# Mutational analysis of a nanobody against prophage pi2 protein 38

The target was prophage pi2 protein 38 from Eubacteriales, and the sequence used may represent one domain of it. The site lay mainly on β-strands and adjoining loops, with a short helical stretch.

Target sequence: MTQIELCNQLKTIGYPVAYHHFTTSPDPPYIVYIRTTDDNISSDYKVHGKFKNYQVELYTVKKDLEAERKIEEILNTIDPEYKTFEEYIQSEQMYQVVYQIKVIERR

The starting binder was a 117-residue nanobody (VHH): QVQLVESGGGLVQAGDSLRLSCAASGRHITFYAMGWFRQAPGKERERVASIEIFDDSTDYADSVKGRFTISRDNAKRTLYLQMNTLKPEDTAVYYCAAKHGRYWDYWGQGTQVTVSS

This is the structural model for those sequences.
Amino acid sequence: MTQIELCNQLKTIGYPVAYHHFTTSPDPPYIVYIRTTDDNISSDYKVHGKFKNYQVELYTVKKDLEAERKIEEILNTIDPEYKTFEEYIQSEQMYQVVYQIKVIERR
Amino acid sequence: QVQLVESGGGLVQAGDSLRLSCAASGRHITFYAMGWFRQAPGKERERVASIEIFDDSTDYADSVKGRFTISRDNAKRTLYLQMNTLKPEDTAVYYCAAKHGRYWDYWGQGTQVTVSS
């Protein structure tokens, strides 16, 4: 799965999606995704393809289990062992759920 | 707009301790890693310590292992560097930095630490 294919799958949920950030943040819910790398994980290659790490961030005004379910259905097909972190962002008055995924990239 | 703001620098004697703080302000960006870097006059900037935000994994430069401790406050999104047993060679401008993507793209303006003998 390529970065473009990941973006297209996230867009099927129907929320605005941006790589890295929005120039002007839309009203929630919205999704930001970004490729992540550090020296410990950036070269993790497997026989079947390359692994690339992504962070997917969901923003909602209130705790939104349906929005989370929609993302998680997609992520379960990509990396069923994804990690999840949640925070309430006081300055923005929003919930944020962060998903860390490892994606197999094939042509 | 995101700003990283360091505080806690100053002039101290060799053997003293000092604690640096770094707070993020402005637009929220979720960093997955933060770190401290330093630059002495005439030298290249070097990583001192880093921490991964979600699992608290840490890494230290060999020159500071056992003396410096990086930590953070989850609730306040504040990064700390506890510097113990300071030496004159620790004299530098210390920078807070963060990753949201593949690179250290977010930097503070720096805080001066001066260690006199």
């Amino acid at each position: 799965m390529t970065q473009i294919e990941l973006c297209n799958q996230l867009k099927t949920i129907g929320y605005p999606v941006a790589y890295h950030h929005f120039t002007t943040s839309p009203d929630p819910p919205y999704i930001v995704y970004i490729r992540t790398t550090d020296d410990n994980i950036s070269s993790d290659y497997k026989v079947h393809g390359k692994f690339k790490n992504y962070q997917v961030e969901l923003y909602t005004v209130k705790k939104d289990l349906e929005a989370e379910r929609k993302i998680e259905e997609i992520l379960n097909t990509i990396d069923p062992e994804y990690k999840t972190f949640e925070e309430y962002i006081q300055s923005e008055q929003m919930y944020q759920v962060v998903y860390q995924i490892k994606v197999i990239e094939r042509r | 707009q995101v700003q990283l703001v360091e505080s806690g620098g100053g002039l101290v004697q060799a053997g003293d301790s000092l604690r640096l703080s770094c707070a993020a302000s402005g637009r929220h960006i979720t960093f997955y890693a933060m770190g401290w870097f330093r630059q002495a006059p005439g030298k290249e900037r070097e990583r001192v310590a880093s921490i991964e935000i979600f699992d608290d994994s840490t890494d230290y430069a060999d020159s500071v292992k056992g003396r410096f401790t990086i930590s953070r406050d989850n609730a306040k999104r504040t990064l700390y560097l506890q510097m113990n047993t300071l030496k004159p060679e620790d004299t530098a401008v210390y920078y807070c930095a963060a990753k949201h993507g593949r690179y250290w793209d977010y930097w503070g303006q720096g805080t001066q630490v001066t260690v006199s003998s």

All structures and binding changes were predicted computationally, and none was confirmed by measurement. Residues were numbered sequentially along each chain, without an antibody numbering scheme. Mutations were made only in the binder, each time on the working design, meaning the best obtained up to that point.

## 1. K99R and R102E

Both mutations were in CDR3, where Lys99 grazed target Thr37 and Arg102 lay against target Arg35 and Thr36, close to the like charge of Arg35. Upon K99R and R102E, the complex was predicted to form less readily. The variant could not be placed reliably on the target. Glutamate should have relieved the repulsion, which cast suspicion on K99R, although the effects were not separated.

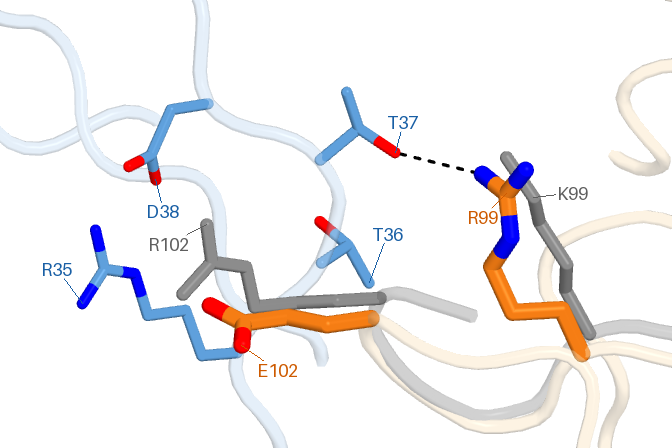
R102E and K99R beside target Arg35, Thr36, Thr37 and Asp38, with old side chains in gray, new ones in orange and target residues in blue. These views use one predicted model apiece and draw its polar contacts as dashes; the discussion ignores those that don't recur across predictions.

## 2. D55S and K99R

Asp55 in CDR2 had no persistent target contact, while Lys99 brushed target Thr37. The D55S and K99R set underperformed the working design in predicted binding, and its orientation was uncertain. K99R was common to both losses, suggesting that a broad guanidinium group fitted poorly here, but it was never tested alone.

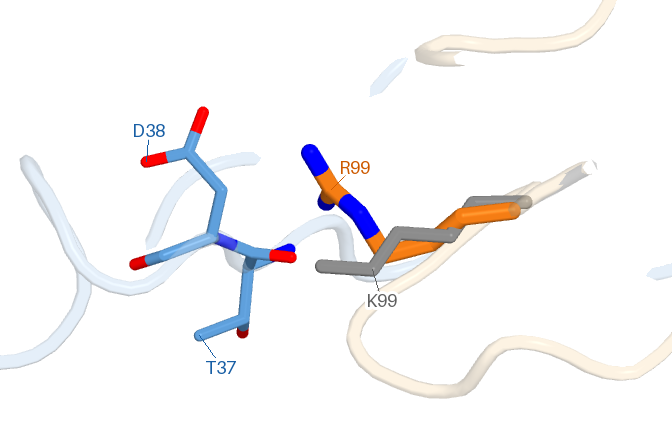
K99R near target Thr37 and Asp38, with the variant overlaid on the earlier design's pose.

## 3. E52F and F54G

In CDR2, Glu52 made no lasting contact, whereas Phe54 rested on target Gln55, Phe85 and Val98. The computed outcome of E52F and F54G was a loss of binding, with no dependable model of the complex. Removing the ring at position 54 plausibly uncovered a largely hydrophobic patch, though E52F may also have contributed.

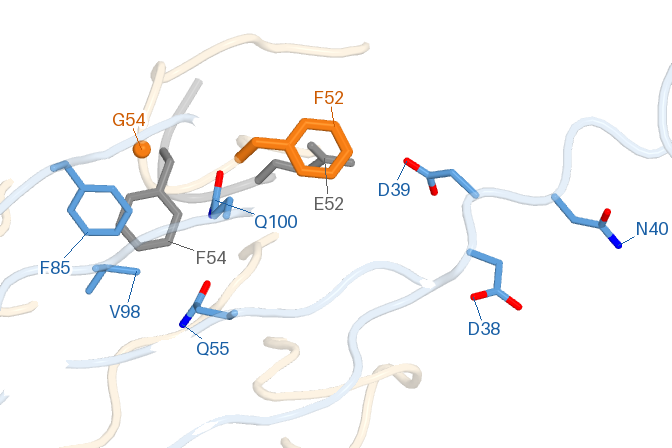
F54G and E52F with target Asp38, Asp39, Asn40, Gln55, Phe85, Val98 and Gln100.

## 4. R102G

R102G removed the side chain that lay along target Arg35 and Thr36. Against the target, this variant was predicted to perform worse than the working design, and no clear binding mode emerged. Eliminating the repulsion was therefore insufficient, perhaps because glycine also gave up packing and loosened the loop.

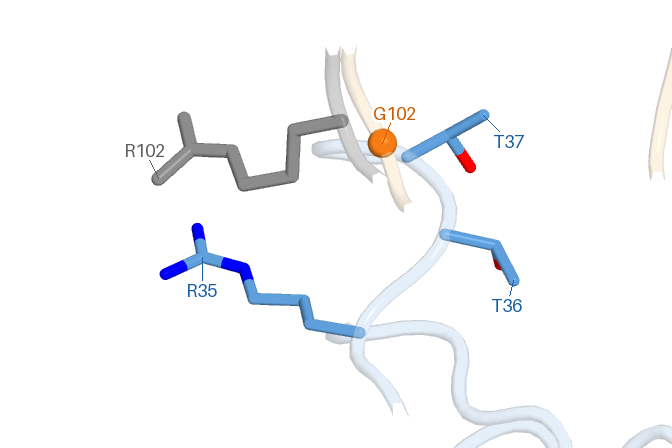
R102G beside target Arg35, Thr36 and Thr37.

## 5. H100Y and R102E

His100 in CDR3 contacted target His20 and Ile34 and hydrogen-bonded to target Glu57, while Arg102 faced target Arg35. For predicted binding, H100Y with R102E was beneficial, and this variant became the working design.

Tyr100 kept the histidine's contacts and also packed against Glu57. Glu102 retained the packing on Arg35 and Thr36 and replaced repulsion with a salt bridge to Arg35. Elsewhere, binder Thr30 gained a backbone hydrogen bond to target Gln55, and binder Tyr32 reached target Gln100. The larger ring and the complementary charge were both plausible contributors, and neither could be credited alone.

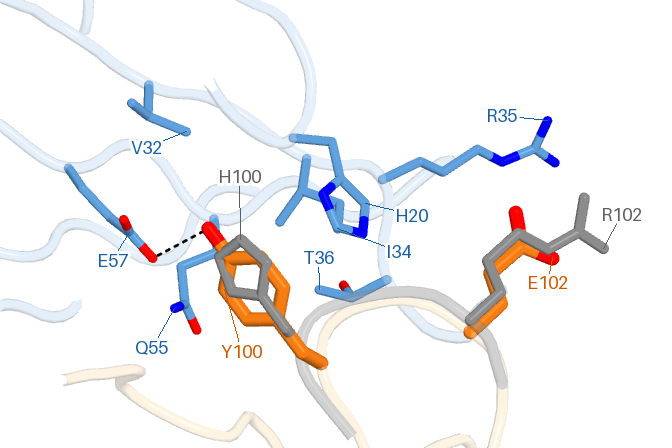
H100Y and R102E with target His20, Val32, Ile34, Arg35, Thr36, Gln55 and Glu57.

## 6. Y32Q and G101Y

Tyr32 in CDR1 lay against target Thr36 and Gln100, and Gly101 in CDR3 skimmed target Ile34, Arg35 and Thr36. The Y32Q and G101Y variant was expected to bind much less tightly than the working design. Its position on the target was unresolved. A tyrosine may have been too large for the space at 101, although the effect of Y32Q was unknown.

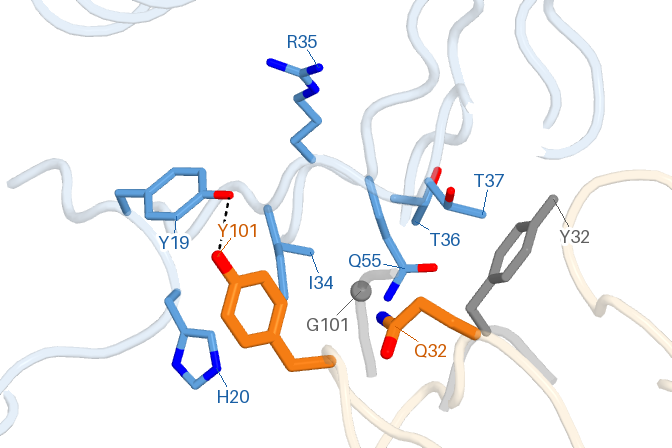
Y32Q and G101Y with target Tyr19, His20, Ile34, Arg35, Thr36, Thr37 and Gln55.

## 7. G101E

G101E placed an acidic side chain where glycine had lightly touched target Ile34, Arg35 and Thr36. Upon this mutation, the modelled complex formed far less readily and had no well-defined arrangement. Any attraction to Arg35 evidently did not compensate, which suggested a need for close approach or for a backbone conformation favored by glycine.

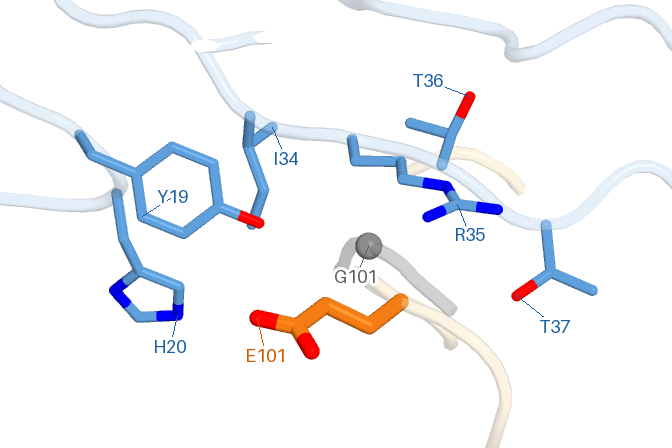
G101E with target Tyr19, His20, Ile34, Arg35, Thr36 and Thr37.

## 8. F54I and Y100H

Phe54 covered target Phe85, Val98 and Gln100, and Tyr100 engaged target His20, Ile34 and Glu57. The F54I and Y100H set fell far below the working design in predicted binding, and could not be positioned with confidence. Both mutations shrank a contacting side chain, so lost packing was a likely cause, but the share of each was undetermined.

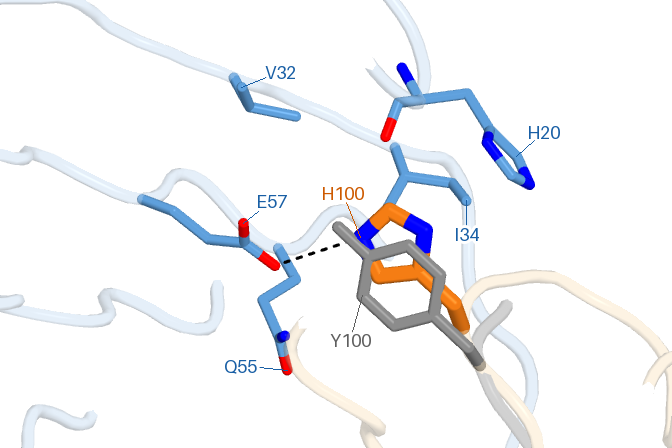
Y100H with target His20, Val32, Ile34, Gln55 and Glu57.

## 9. G101M

G101M introduced a flexible, uncharged side chain at the glycine adjoining target Ile34, Arg35 and Thr36. The predicted outcome was a large loss of binding, without a credible docked structure. Aromatic, acidic and aliphatic replacements had now all accompanied large losses, pointing to limited space or backbone geometry as the constraint.

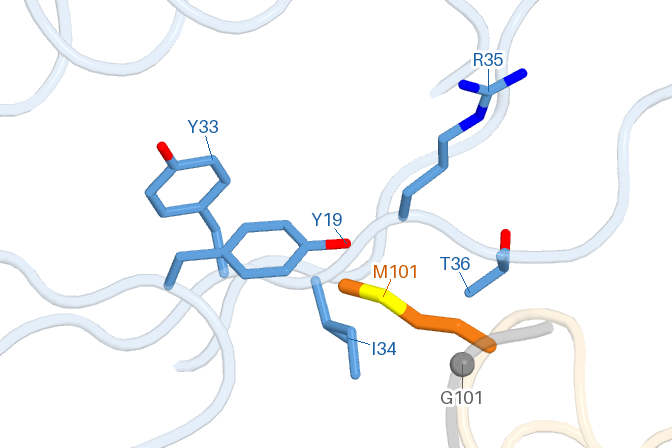
G101M near target Tyr19, Tyr33, Ile34, Arg35 and Thr36, with the variant superimposed on the earlier design's pose.

## 10. H28S and Y106N

His28 in CDR1 rested on target Ile89, and Tyr106 in CDR3 made marginal contact with target His20. Against the target, the H28S and Y106N variant performed far worse in prediction than the working design. No reliable complex was obtained. Serine was probably too short to cover Ile89, though losing Tyr106 could also have disturbed CDR3.

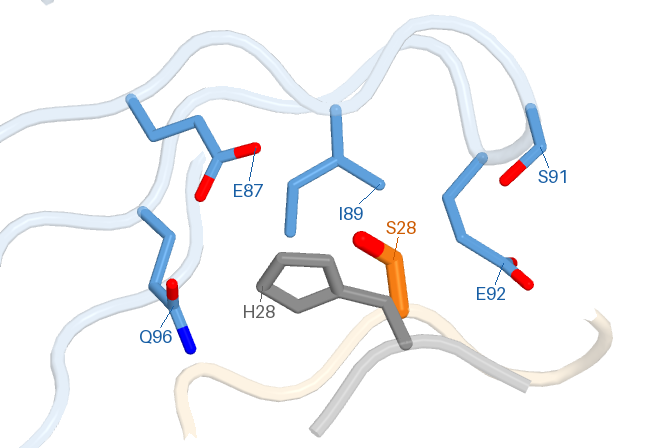
H28S with target Glu87, Ile89, Ser91, Glu92 and Gln96.

## 11. H28T and T30H

His28 contacted target Ile89, while Thr30 hydrogen-bonded to target Gln96, made a backbone hydrogen bond with target Gln55 and touched target Val98. For computed binding, H28T with T30H was very harmful, leaving the binding mode undefined. The pair may have reduced coverage of Ile89 while crowding the polar site occupied by threonine.

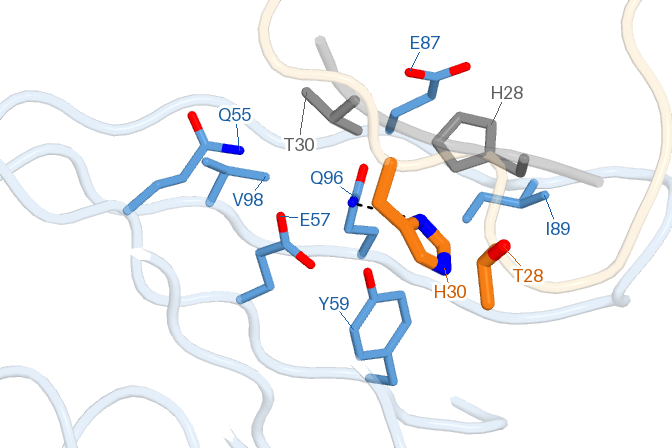
T30H and H28T with target Gln55, Glu57, Tyr59, Glu87, Ile89, Gln96 and Val98.

## 12. H28W and Y100L

These mutations replaced His28, beside target Ile89, and Tyr100, which lay on target His20, Ile34 and Glu57. The H28W and Y100L variant was expected to bind far less tightly than the working design, and its placement was ambiguous. Leucine could not reproduce the side-chain hydrogen bond to Glu57, and tryptophan may have fitted poorly at 28. Either could have explained the result.

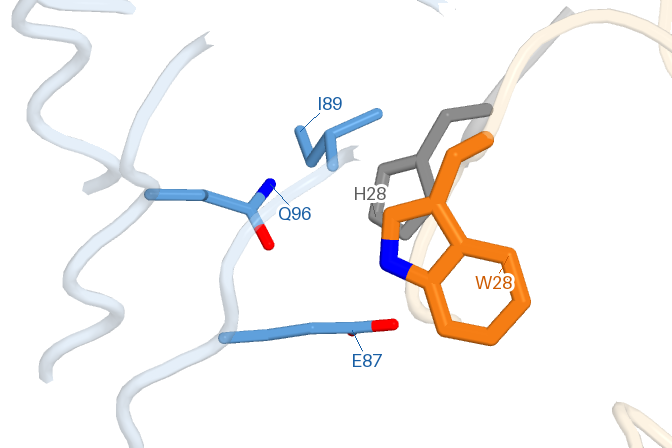
H28W near target Glu87, Ile89 and Gln96, with the variant laid over the earlier design's pose.

## 13. D55K

In the working design, Asp55 of CDR2 formed a salt bridge with target Lys83. Upon D55K, the complex was predicted to form much more readily, and the mutation was carried forward.

Lys55 paired with target Asp38 instead. Binder Tyr32 gained hydrogen bonds to target Thr37, including its backbone, and left target Gln100. Binder Glu102 lost its packing on target Thr36, and binder Glu52 came near the like charge of target Asp39. A positive charge probably suited this acidic loop better than aspartate did, and the accompanying shifts suggested that the binder had settled differently against it.

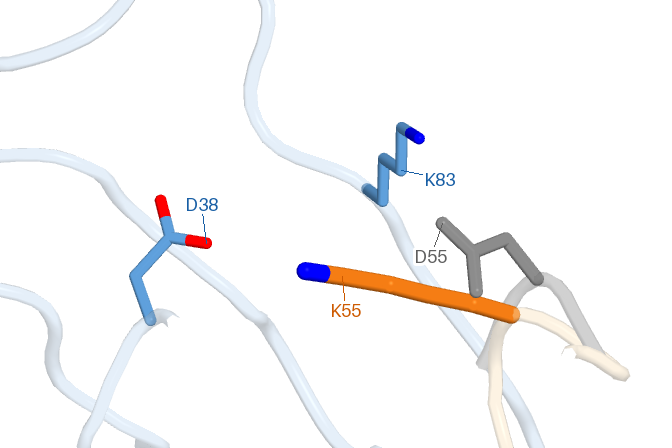
D55K with target Asp38 and Lys83.

## 14. T30I

T30I replaced the threonine that packed against and hydrogen-bonded to target Gln96, and that made a backbone hydrogen bond with target Gln55. This substitution greatly underperformed the working design in predicted binding and gave no trustworthy pose. Isoleucine retained β-branching but added bulk and lacked the hydroxyl, suggesting that the site favored a small hydrogen-bonding side chain.

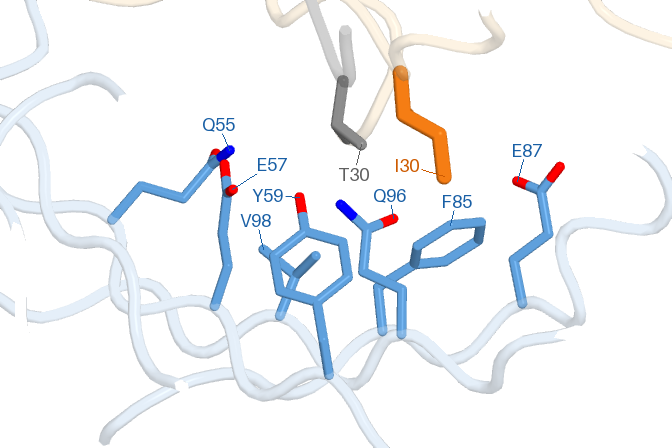
T30I with target Gln55, Glu57, Tyr59, Phe85, Glu87, Gln96 and Val98.

## 15. Y32N and W104Y

Tyr32 lay on target Thr36 and hydrogen-bonded to target Thr37, whereas Trp104 in CDR3 had no stable target contact. The predicted outcome of Y32N and W104Y was a gain in binding, and both were retained.

Asn32 kept the Thr36 contact but lost the bonds to Thr37. Tyr104 packed against target Asp39 and hydrogen-bonded to it. In CDR2, Ser50 gained a hydrogen bond to target Asp39, Glu52 packed on target Asp38, and Phe54 regained contact with target Gln55. The new hydroxyl and the smaller residue at 32 may together have allowed a closer fit to the acidic loop, but their effects were not isolated.

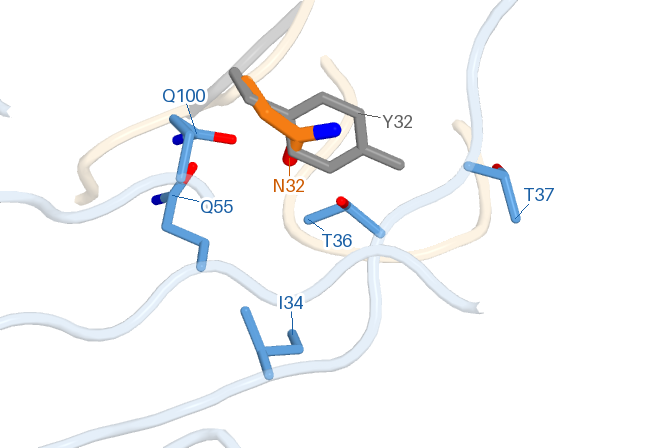
Y32N with target Ile34, Thr36, Thr37, Gln55 and Gln100.

## 16. T30H and E102F

Thr30 bonded to target Gln55 and Gln96. Glu102 packed on target Arg35 and Thr37, with a salt bridge to the former and a backbone hydrogen bond to the latter. Against the target, the T30H and E102F variant was predicted to perform far worse than the working design.

His30 kept a hydrogen bond to Gln96 but lost the packing there and the bond to Gln55. Phe102 lay on target Thr36 and Thr37 without either of the glutamate's polar interactions. Binder Ser50 and Glu52 also lost their respective contacts with target Asp39 and Asp38. Weakened polar anchoring at both mutated positions was the likely explanation.

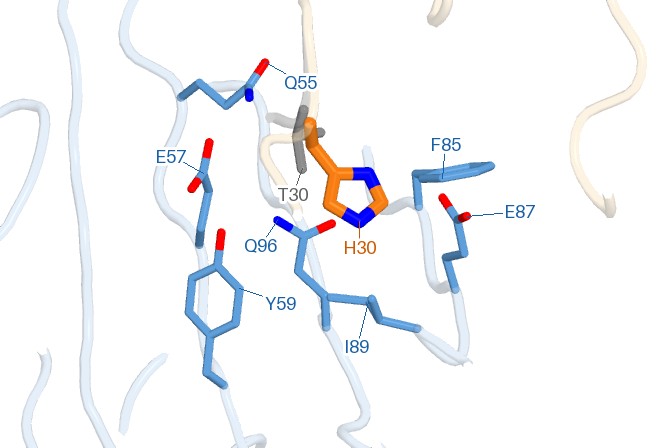
T30H with target Gln55, Glu57, Tyr59, Phe85, Glu87, Ile89 and Gln96.

## Final design and requirements of the target

Design 15 was the best overall, carrying Y32N, D55K, H100Y, R102E and W104Y. It had a confidently modelled interface and far better predicted binding than the starting nanobody.

Final sequence: QVQLVESGGGLVQAGDSLRLSCAASGRHITFNAMGWFRQAPGKERERVASIEIFKDSTDYADSVKGRFTISRDNAKRTLYLQMNTLKPEDTAVYYCAAKYGEYYDYWGQGTQVTVSS

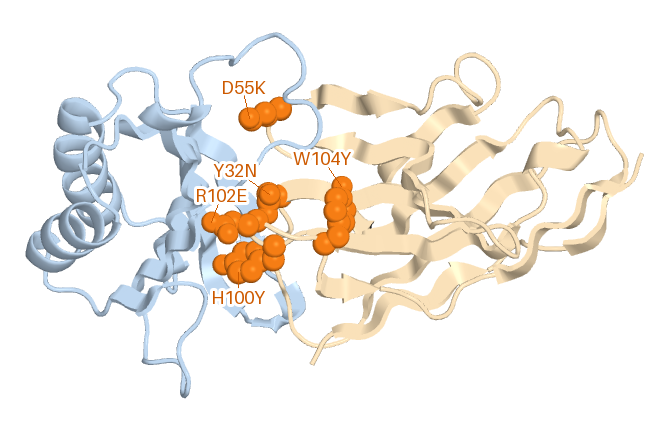
The final complex, with the target in pale blue, the binder in pale orange and side chains that differ from the start as orange spheres.

The predictions favored complementary charges and hydrogen bonds along the target segment from Arg35 to Asp39. The clearest evidence was for lysine at binder position 55, opposite Asp38. Binder Glu102 paired with Arg35, Lys99 bonded to Thr37 and Asp39, and the hydroxyls of Ser50 and Tyr104 engaged Asp39. Binder Gly101 formed a backbone-to-backbone hydrogen bond with Thr37, and the smaller Asn32 sufficed against Thr36. Binder Glu52 bonded to the backbone of target Asp39 and Asn40, although it remained close to like charges.

Across the rest of the site, the models favored rings for packing and a small polar residue between them. Binder Phe54 covered target Phe85 and Val98, His28 covered target Ile89, and Tyr100 lay on target His20 and Ile34 while bonding to target Glu57. Binder Thr30 engaged target Gln55 and Gln96, and framework Arg77 added a salt bridge to target Glu87.

Single mutations argued against adding a side chain at binder position 101, placing a larger nonpolar residue at 30, or using glycine at 102. On weaker evidence from paired mutations, the predictions also disfavored arginine at 99, phenylalanine at 102, and replacement of His28, Phe54 or Tyr100.